# Side-chain changes in a minibinder against a DUF2845 protein

The target was a DUF2845 domain-containing protein from an uncultured Desulfobacter species.

Target sequence: MRSYVNTYAFRCGDGKRNLASEGQHKYQILKDCGPPVSKEIVGVDESRGVYRIVEEWLYIINERGSKQMYLIKFDDKGIAVKIDWLGKQI

Starting minibinder: SAAERLRELREFLKDKLEEPPSEAPPEELKMYATIFRHYARLAEAAGRPEAARRVRAIVRKLRRVRDSDLSEEEKEREKDRLIREFLRILREEE

Predicted starting complex, target first:
Amino acid sequence: MRSYVNTYAFRCGDGKRNLASEGQHKYQILKDCGPPVSKEIVGVDESRGVYRIVEEWLYIINERGSKQMYLIKFDDKGIAVKIDWLGKQI
Amino acid sequence: SAAERLRELREFLKDKLEEPPSEAPPEELKMYATIFRHYARLAEAAGRPEAARRVRAIVRKLRRVRDSDLSEEEKEREKDRLIREFLRILREEE
């Protein structure tokens, strides 16, 4: 059984001095990492009738000579609640 | 610009999808549907609505496979077929 901790972080910004991580607000991430490759607003329905809009940002980041893809998911307050690593390119 | 971002994502996906991953994430169909959806949004923004429409059709098929009661072997075959279709679209965009 695979137990999966979905708490990734990645370095970004000039000189890779900043860190994108869960709990950060999207405007902090925008300031620290710059614009993502792509953004999308997505809808999330809950069975109890609460409708929450979730936003996703896709980043391609150079790390040690390879490109890495990360997806950041934001809740309806703009807080990064999940960062997924989606693979690398060499 | 949207065109530059589309090119960046296209080049990344060409290399990623032609090399089998050494690790398969547990939600692989969801992952590809998400990535391809972002590609389609960029293609639309870059003035390539036909490519965007074709990629969105692939996204719908990936979601249907994800939500189906096909066997895992059948889902893997369908995933591979849809990825090859996506790669054809990328190469035609060159």

All structures and binding effects described here are model predictions, not experimental findings.

## Mutant 1

Phe12→Trp + His38→Lys ranked far worse than the starting design, and no reliable pose emerged. In the binder's first helix, Phe12 had rested against target Ile60, Lys67, Gln68 and Met69. In its second, His38 had hydrogen-bonded to target Ser38 and Glu56. A bulkier ring and a flexible cation may both have fitted poorly, but their effects could not be separated.

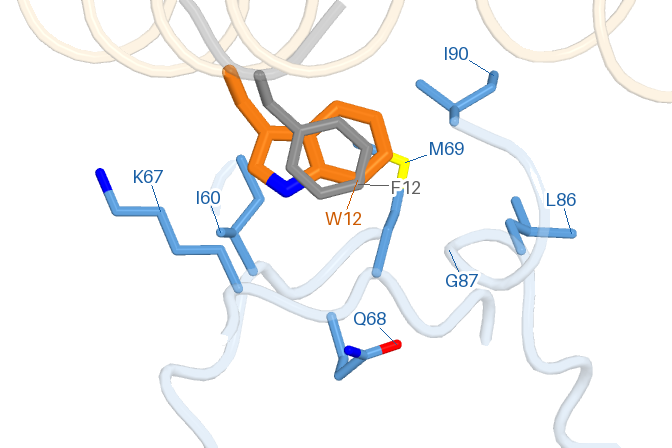
Phe12→Trp near target Ile60, Lys67, Gln68 and Met69, with the old side chain gray, the new one orange and target residues blue. Each close-up shows one of several predicted models, with close polar atoms joined by dashes; the description keeps to bonds found in a majority of the models.

## Mutant 2

Phe12→Leu + Ile35→Phe was strongly disfavored by the calculation, which again could not place the binder confidently. Binder Ile35, in helix 2, had touched target Met69 and Leu86, sharing Met69 with Phe12. Both replacements were hydrophobic, suggesting that shape mattered here as well as nonpolar character. The starting design remained the baseline.

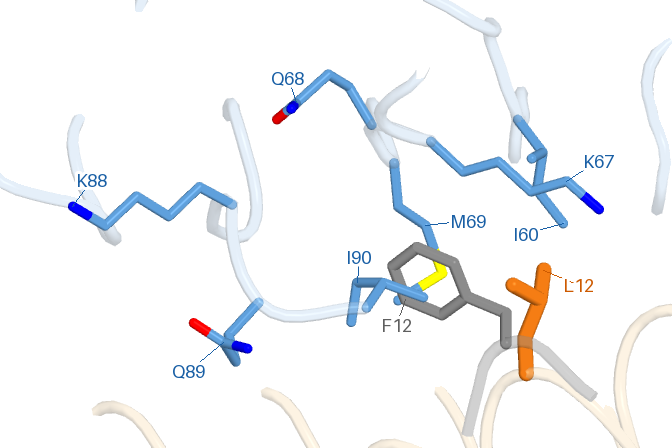
Phe12→Leu beside target Ile60, Lys67, Gln68 and Met69.

## Mutant 3

With Ser22→Arg + Leu42→Val, the modelled interface improved, and this mutant became the baseline. Binder loop position 22 made no lasting target contact in either form. In helix 2, Val42 kept leucine's contact with target Ser38. Meanwhile binder Arg5 gained a hydrogen bond to the backbone of target Val37, and Leu9 settled against that residue. The shorter valine may have allowed closer seating, though it was not tested alone.

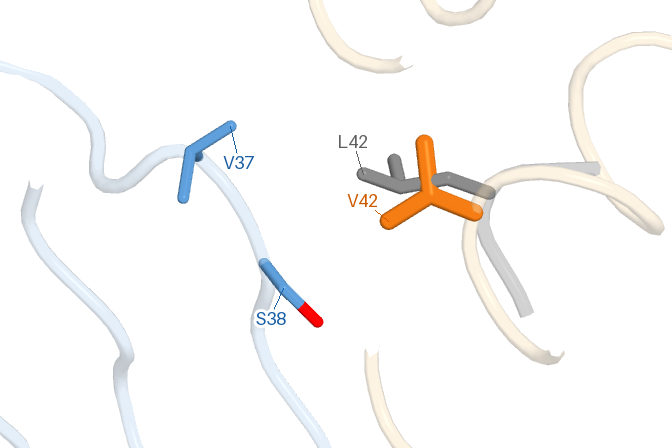
Leu42→Val next to target Val37 and Ser38.

## Mutant 4

Glu4→Ala + Asp15→Gly + Glu76→Ala ranked better, and all three changes were carried forward. None of these binder acids, in helices 1 and 4, had steadily touched the target, and Gly15 only grazed target Gln89 and Ile90. However, the backbone of binder Glu11 now hydrogen-bonded to target Gln89, and Phe12 reached Lys88 and Gln89, although binder Lys16 lost a bond to the target's Lys67 backbone. Removing the aspartate perhaps made room for the target's C-terminal tail.

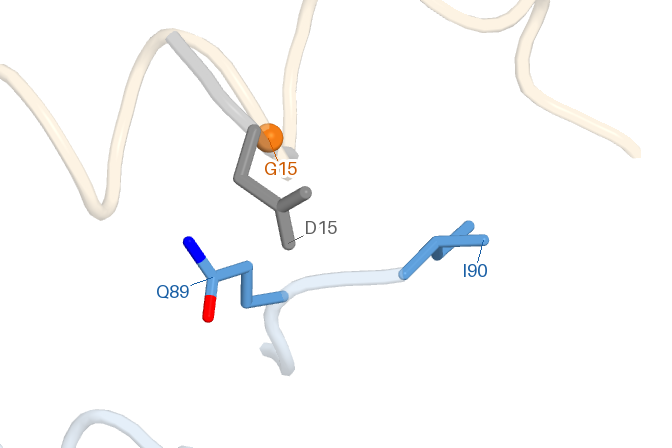
Asp15→Gly alongside target Gln89 and Ile90.

## Mutant 5

Glu18→Lys + Glu19→Asp was favored by the calculation and became the new baseline. Binder position 18, in helix 1, had no persistent target contact before or after, while loop position 19 gave up a faint touch on target Ile90. Nearby, binder Lys16 gained a backbone-to-backbone hydrogen bond with target Gln89. Any benefit was probably indirect, since the new side chains' own contacts did not explain it.

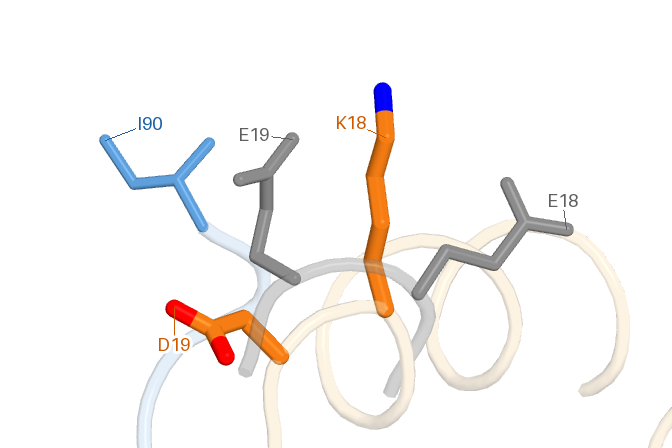
Glu18→Lys + Glu19→Asp, shown with target Ile90.

## Mutant 6

Arg5→Asp + Phe12→Met, both in helix 1, was expected to be a weaker binder than the baseline. Asp5 still touched target Val37 but lacked arginine's bond to its backbone. Met12 retained target Ile60, Lys67 and Met69 while losing Gln68, Lys88 and Gln89. The pose shifted, and a new salt bridge between binder Glu8 and target Lys67 evidently did not compensate.

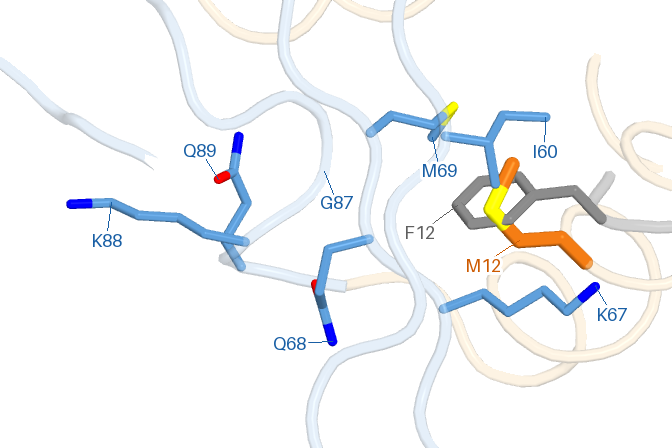
Phe12→Met among target Ile60, Lys67, Gln68, Met69, Lys88 and Gln89.

## Mutant 7

After Glu11→Pro + Arg41→Gln, the modelled interface deteriorated sharply. In binder helix 2, Gln41 kept arginine's hydrogen bond to the backbone of target Lys39 and added one to Ser38, but could not form the salt bridge with Glu40. Pro11 preserved the backbone bond to target Gln89, yet binder Arg5 and Lys16 lost their bonds to Val37 and Gln89. Proline strain in helix 1, the missing charge, or both could have been responsible.

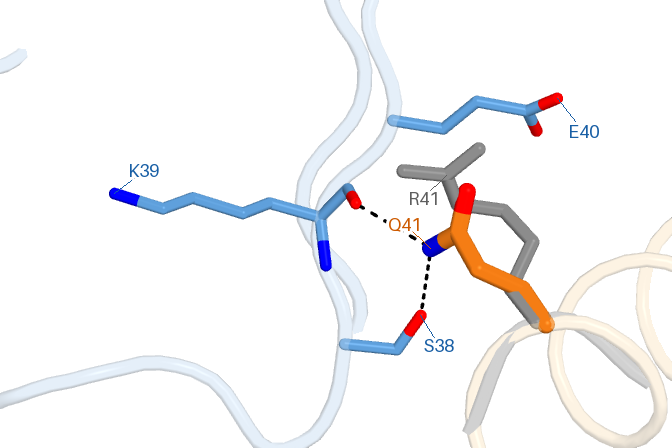
Arg41→Gln facing target Ser38, Lys39 and Glu40.

## Mutant 8

Leu9→Glu + Phe12→His + Met31→Ser was much less likely to bind, by the model, and yielded no dependable pose. In the baseline, binder Leu9 met target Val37, Phe12 covered the Ile60 and Met69 patch, and Met31, in helix 2, lay against Leu86. Making all three polar probably removed too much of the hydrophobic surface that held the helices on the target.

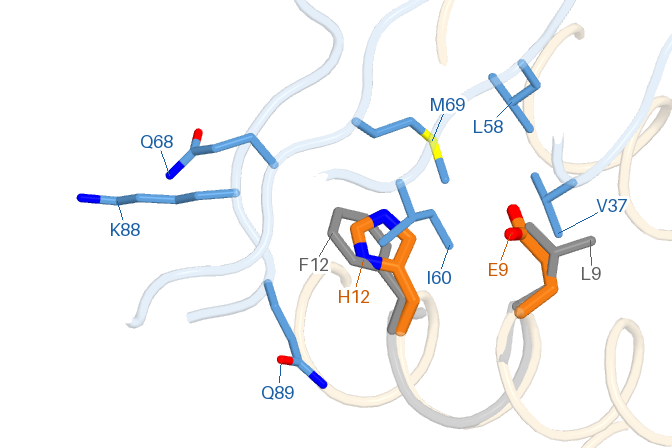
Phe12→His + Leu9→Glu, overlaid on the baseline pose, with target Val37, Leu58, Ile60 and Met69.

## Mutant 9

Arg5→Lys + Glu8→Ile + His38→Phe ranked far below the baseline. Binder Lys5 lost the bond to the target's Val37 backbone, while Ile8 simply maintained contact with Ile60. Phe38 spread farther than histidine, reaching target Glu40, Glu56 and Leu71, but its ring could not hydrogen-bond to Ser38 or Glu56. Binder Arg41 also lost its salt bridge. Extra packing seemed a poor exchange for these polar interactions.

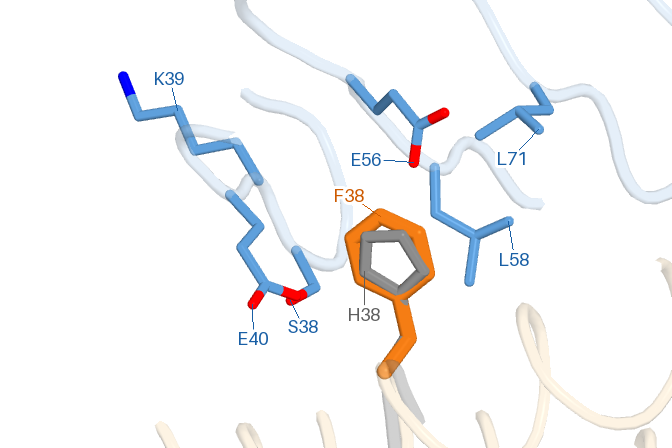
His38→Phe against target Ser38, Lys39, Glu40, Glu56, Leu58 and Leu71.

## Mutant 10

The combination Gly15→Val + Lys16→Trp + Arg41→Lys was disfavored by the calculation. Binder Val15 leaned on target Gln89, and Trp16 engaged target Arg2 in place of lysine's bonds to the Leu86 and Gln89 backbones. Lys41 stayed beside target Lys39 and Glu40 but made neither arginine's hydrogen bond nor its salt bridge. Positive charge alone thus appeared insufficient to reproduce arginine's contacts.

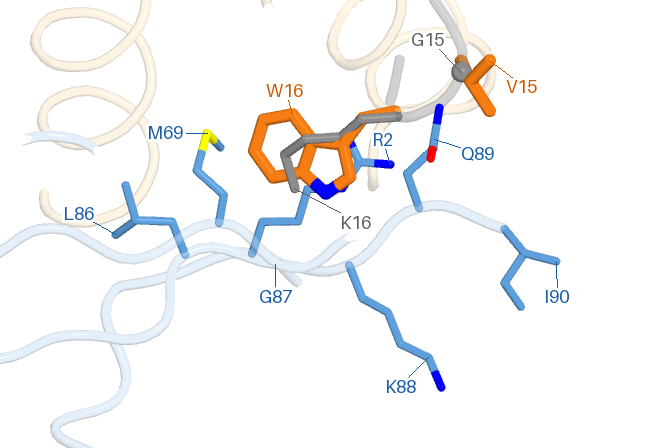
Lys16→Trp + Gly15→Val near target Arg2, Leu86 and Gln89.

## Mutant 11

Phe12→Met + Val42→Ala was expected to be a much weaker binder. Met12 held on to target Ile60, Gln68 and Met69 but again missed Lys88 and Gln89. Ala42 lost valine's contact with target Ser38 and only brushed Val37. The binder shifted, with Arg5 losing its backbone bond and Leu9 moving from target Val37 to Leu58 and Ile60. Both methionine mutants had changed pose, hinting that the phenyl ring helped position the binder.

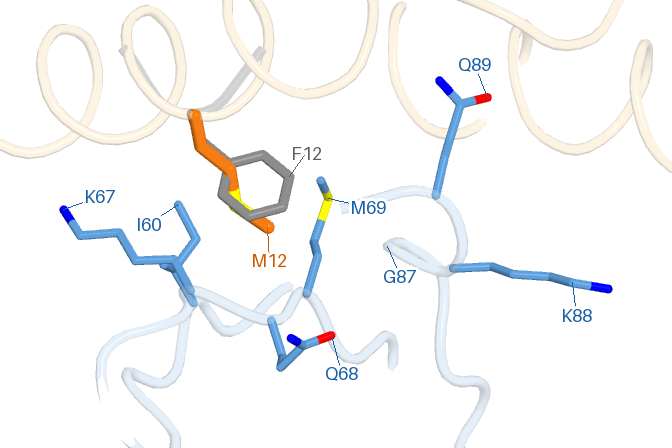
Phe12→Met with target Ile60, Gln68, Met69, Lys88 and Gln89.

## Mutant 12

With Phe12→Trp + Lys16→Ile, the modelled interface deteriorated greatly. Binder Trp12 kept most of phenylalanine's neighbors, exchanged target Gln68 for Gly87, and hydrogen-bonded to the Lys67 backbone. Ile16, however, merely skimmed target Lys88 and Gln89, losing the bonds to Leu86 and Gln89. Binder Glu11 also let go of Gln89. A loosened hold on the tail may have outweighed anything the larger ring offered.

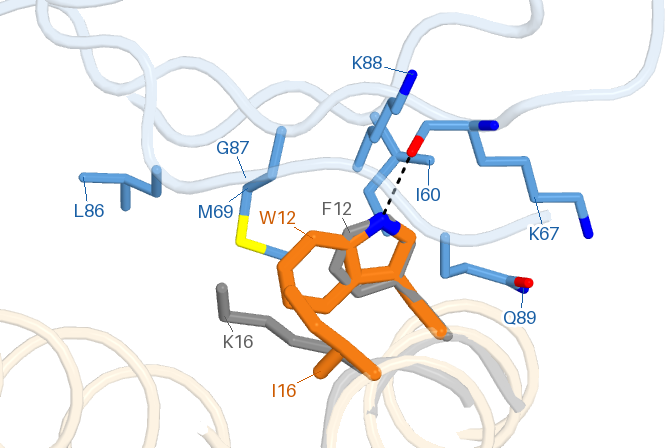
Phe12→Trp + Lys16→Ile beside target Ile60, Lys67, Met69, Leu86, Lys88 and Gln89.

## Mutant 13

Arg5→Thr + Glu8→Gly + Leu9→Trp, along binder helix 1, ranked far worse. Thr5 touched target Val37 without bonding to its backbone, and Gly8 lost contact with Ile60. Trp9 lay on target Leu58, Ile60 and Met69 instead of Val37. It may have crowded binder Phe12, which lost Ile60 and Gln68, while glycine could have destabilized the helix.

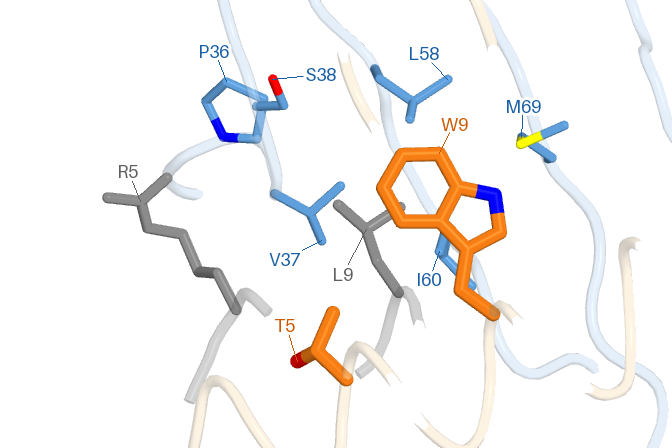
Leu9→Trp + Arg5→Thr near target Val37, Leu58, Ile60 and Met69.

## Mutant 14

Arg5→Lys + Ile35→Ala was less likely to bind than the baseline, by the model. Binder Lys5 again touched target Val37 without forming arginine's backbone hydrogen bond. Ala35 lost target Leu86 and scarcely reached Met69, probably leaving that nonpolar patch underfilled. Binder Leu9 also slid from target Val37 to Leu58, and Lys16 lost its bond to Gln89.

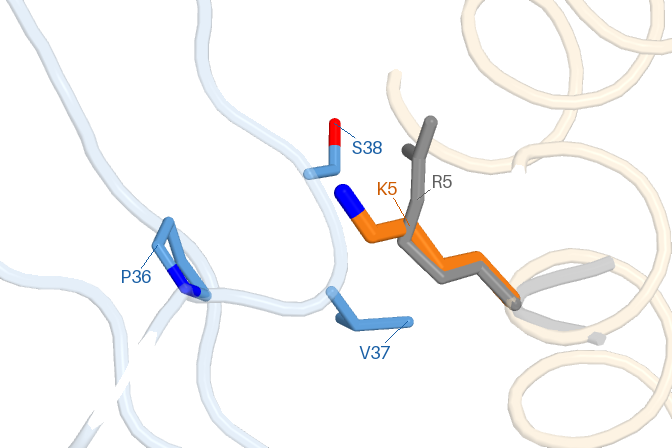
Arg5→Lys beside target Pro36, Val37 and Ser38.

## Mutant 15

Glu11→Lys + Arg37→Leu + Arg41→His was heavily disfavored by the calculation. Binder Lys11 retained the bond to target Gln89, as a backbone interaction would allow. In helix 2, Leu37 forfeited arginine's salt bridges to target Glu40 and Glu56, and His41 kept the Lys39 backbone bond but lost Glu40. Leaving this acidic patch without its positive partners was the most plausible cost.

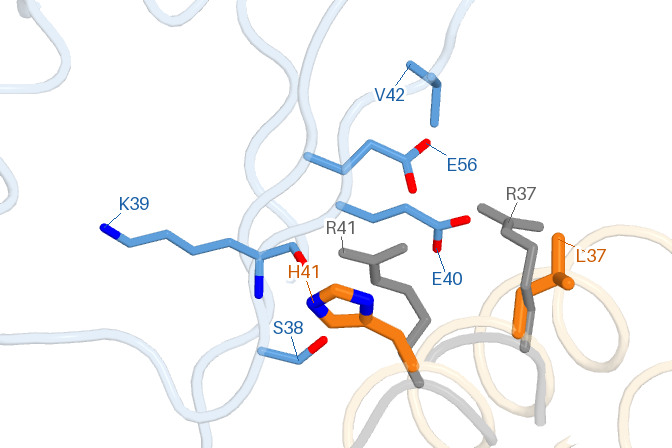
Arg41→His + Arg37→Leu opposite target Lys39, Glu40 and Glu56.

## Mutant 16

For Lys16→Ala + Val42→Ala, the modelled interface deteriorated badly. Binder Ala16 lost the bonds to target Leu86 and Gln89, and Ala42 had no stable target contact. As in mutant 11, which also carried Ala42, binder Arg5 lost its bond and Leu9 its contact with target Val37. Together with mutant 3, this suggested that valine's intermediate size helped seat the binder there.

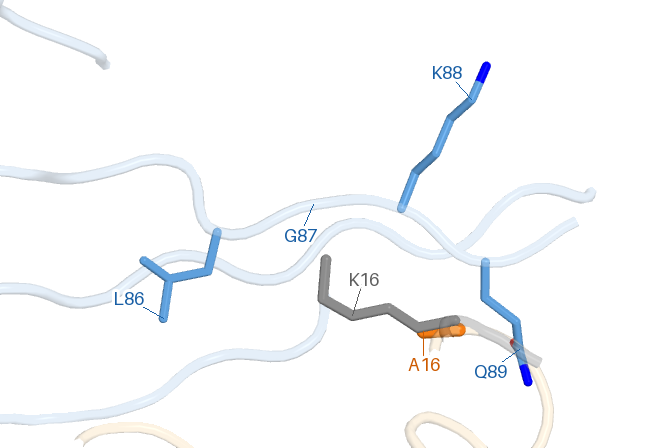
Lys16→Ala near target Leu86, Gly87, Lys88 and Gln89.

## Mutant 17

Met31→Phe + Arg37→Glu, both in helix 2, ranked much worse and left the binder's placement uncertain. A rigid ring replaced the flexible methionine that had lain on target Leu86. Binder Glu37 put a negative charge where arginine had paired with target Glu40 and Glu56. Repulsion was a likely contributor, although poor fit of the ring could not be excluded.

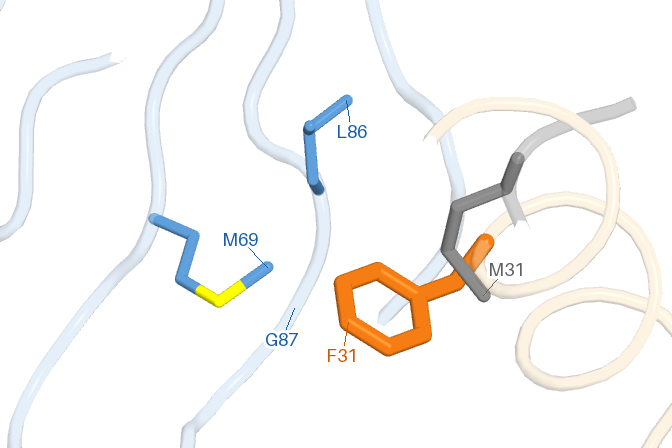
Met31→Phe with target Met69, Leu86 and Gly87.

## Mutant 18

Arg5→Trp + Glu8→His + Leu9→Gln was far less likely to bind, by the model, with no convincing pose. These helix 1 positions had supplied the binder's contacts with target Val37 and Ile60. Tryptophan lacked arginine's flexible reach toward the backbone, and glutamine made a hydrophobic contact polar, but the individual costs remained unresolved.

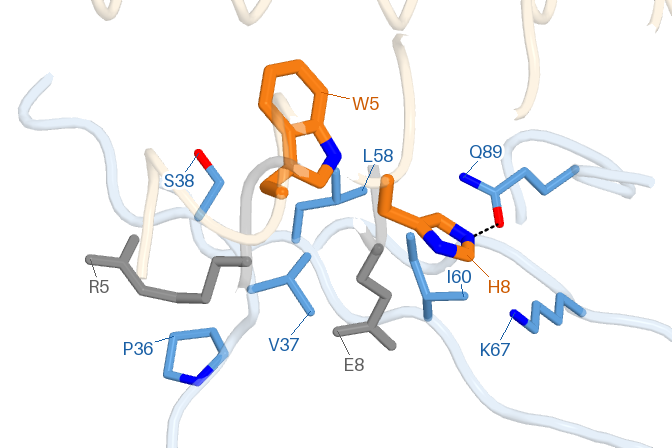
Glu8→His + Arg5→Trp near target Val37, Ile60 and Lys67.

## The resulting design

Mutant 5 was the best overall, ranking far better than the start with a confidently predicted interface. It carried Glu4→Ala + Asp15→Gly + Glu18→Lys + Glu19→Asp + Ser22→Arg + Leu42→Val + Glu76→Ala.

Final sequence: SAAARLRELREFLKGKLKDPPREAPPEELKMYATIFRHYARVAEAAGRPEAARRVRAIVRKLRRVRDSDLSEEEKAREKDRLIREFLRILREEE

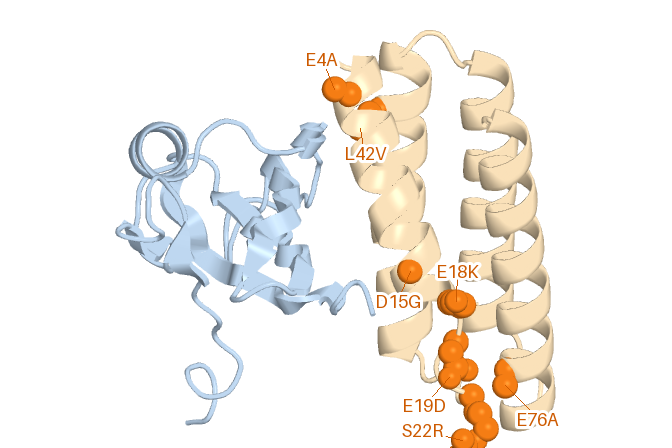
The final complex, with the target pale blue, the binder pale orange and side chains differing from the start shown as orange spheres.

## What the predictions favored

Every mutant combined changes, so these preferences were inferred from patterns. On binder helix 1, the predictions favored Phe12 on the target's Ile60 and Met69 patch, with Arg5 bonding to the backbone of Val37 and Leu9 resting on its side chain. They also favored Lys16 reaching the target's Leu86 backbone, and backbone bonds from positions 11 and 16 to Gln89, possibly helped by a small residue at 15.

On binder helix 2, they favored medium-sized nonpolar Met31 and Ile35 over target Leu86 and Met69, and compact Val42 against Ser38. The target's polar face was best served by hydrogen-bonding His38 at Ser38 and Glu56, with Arg37 and Arg41 pairing with its glutamates.

The calculation disfavored mutants that replaced Phe12, Lys16, His38 or the interface arginines, even with similar residues, and those that made the hydrophobic contacts polar, bulkier or as small as alanine. The predicted gains came from adjusting the rim of the interface while leaving its central side chains intact.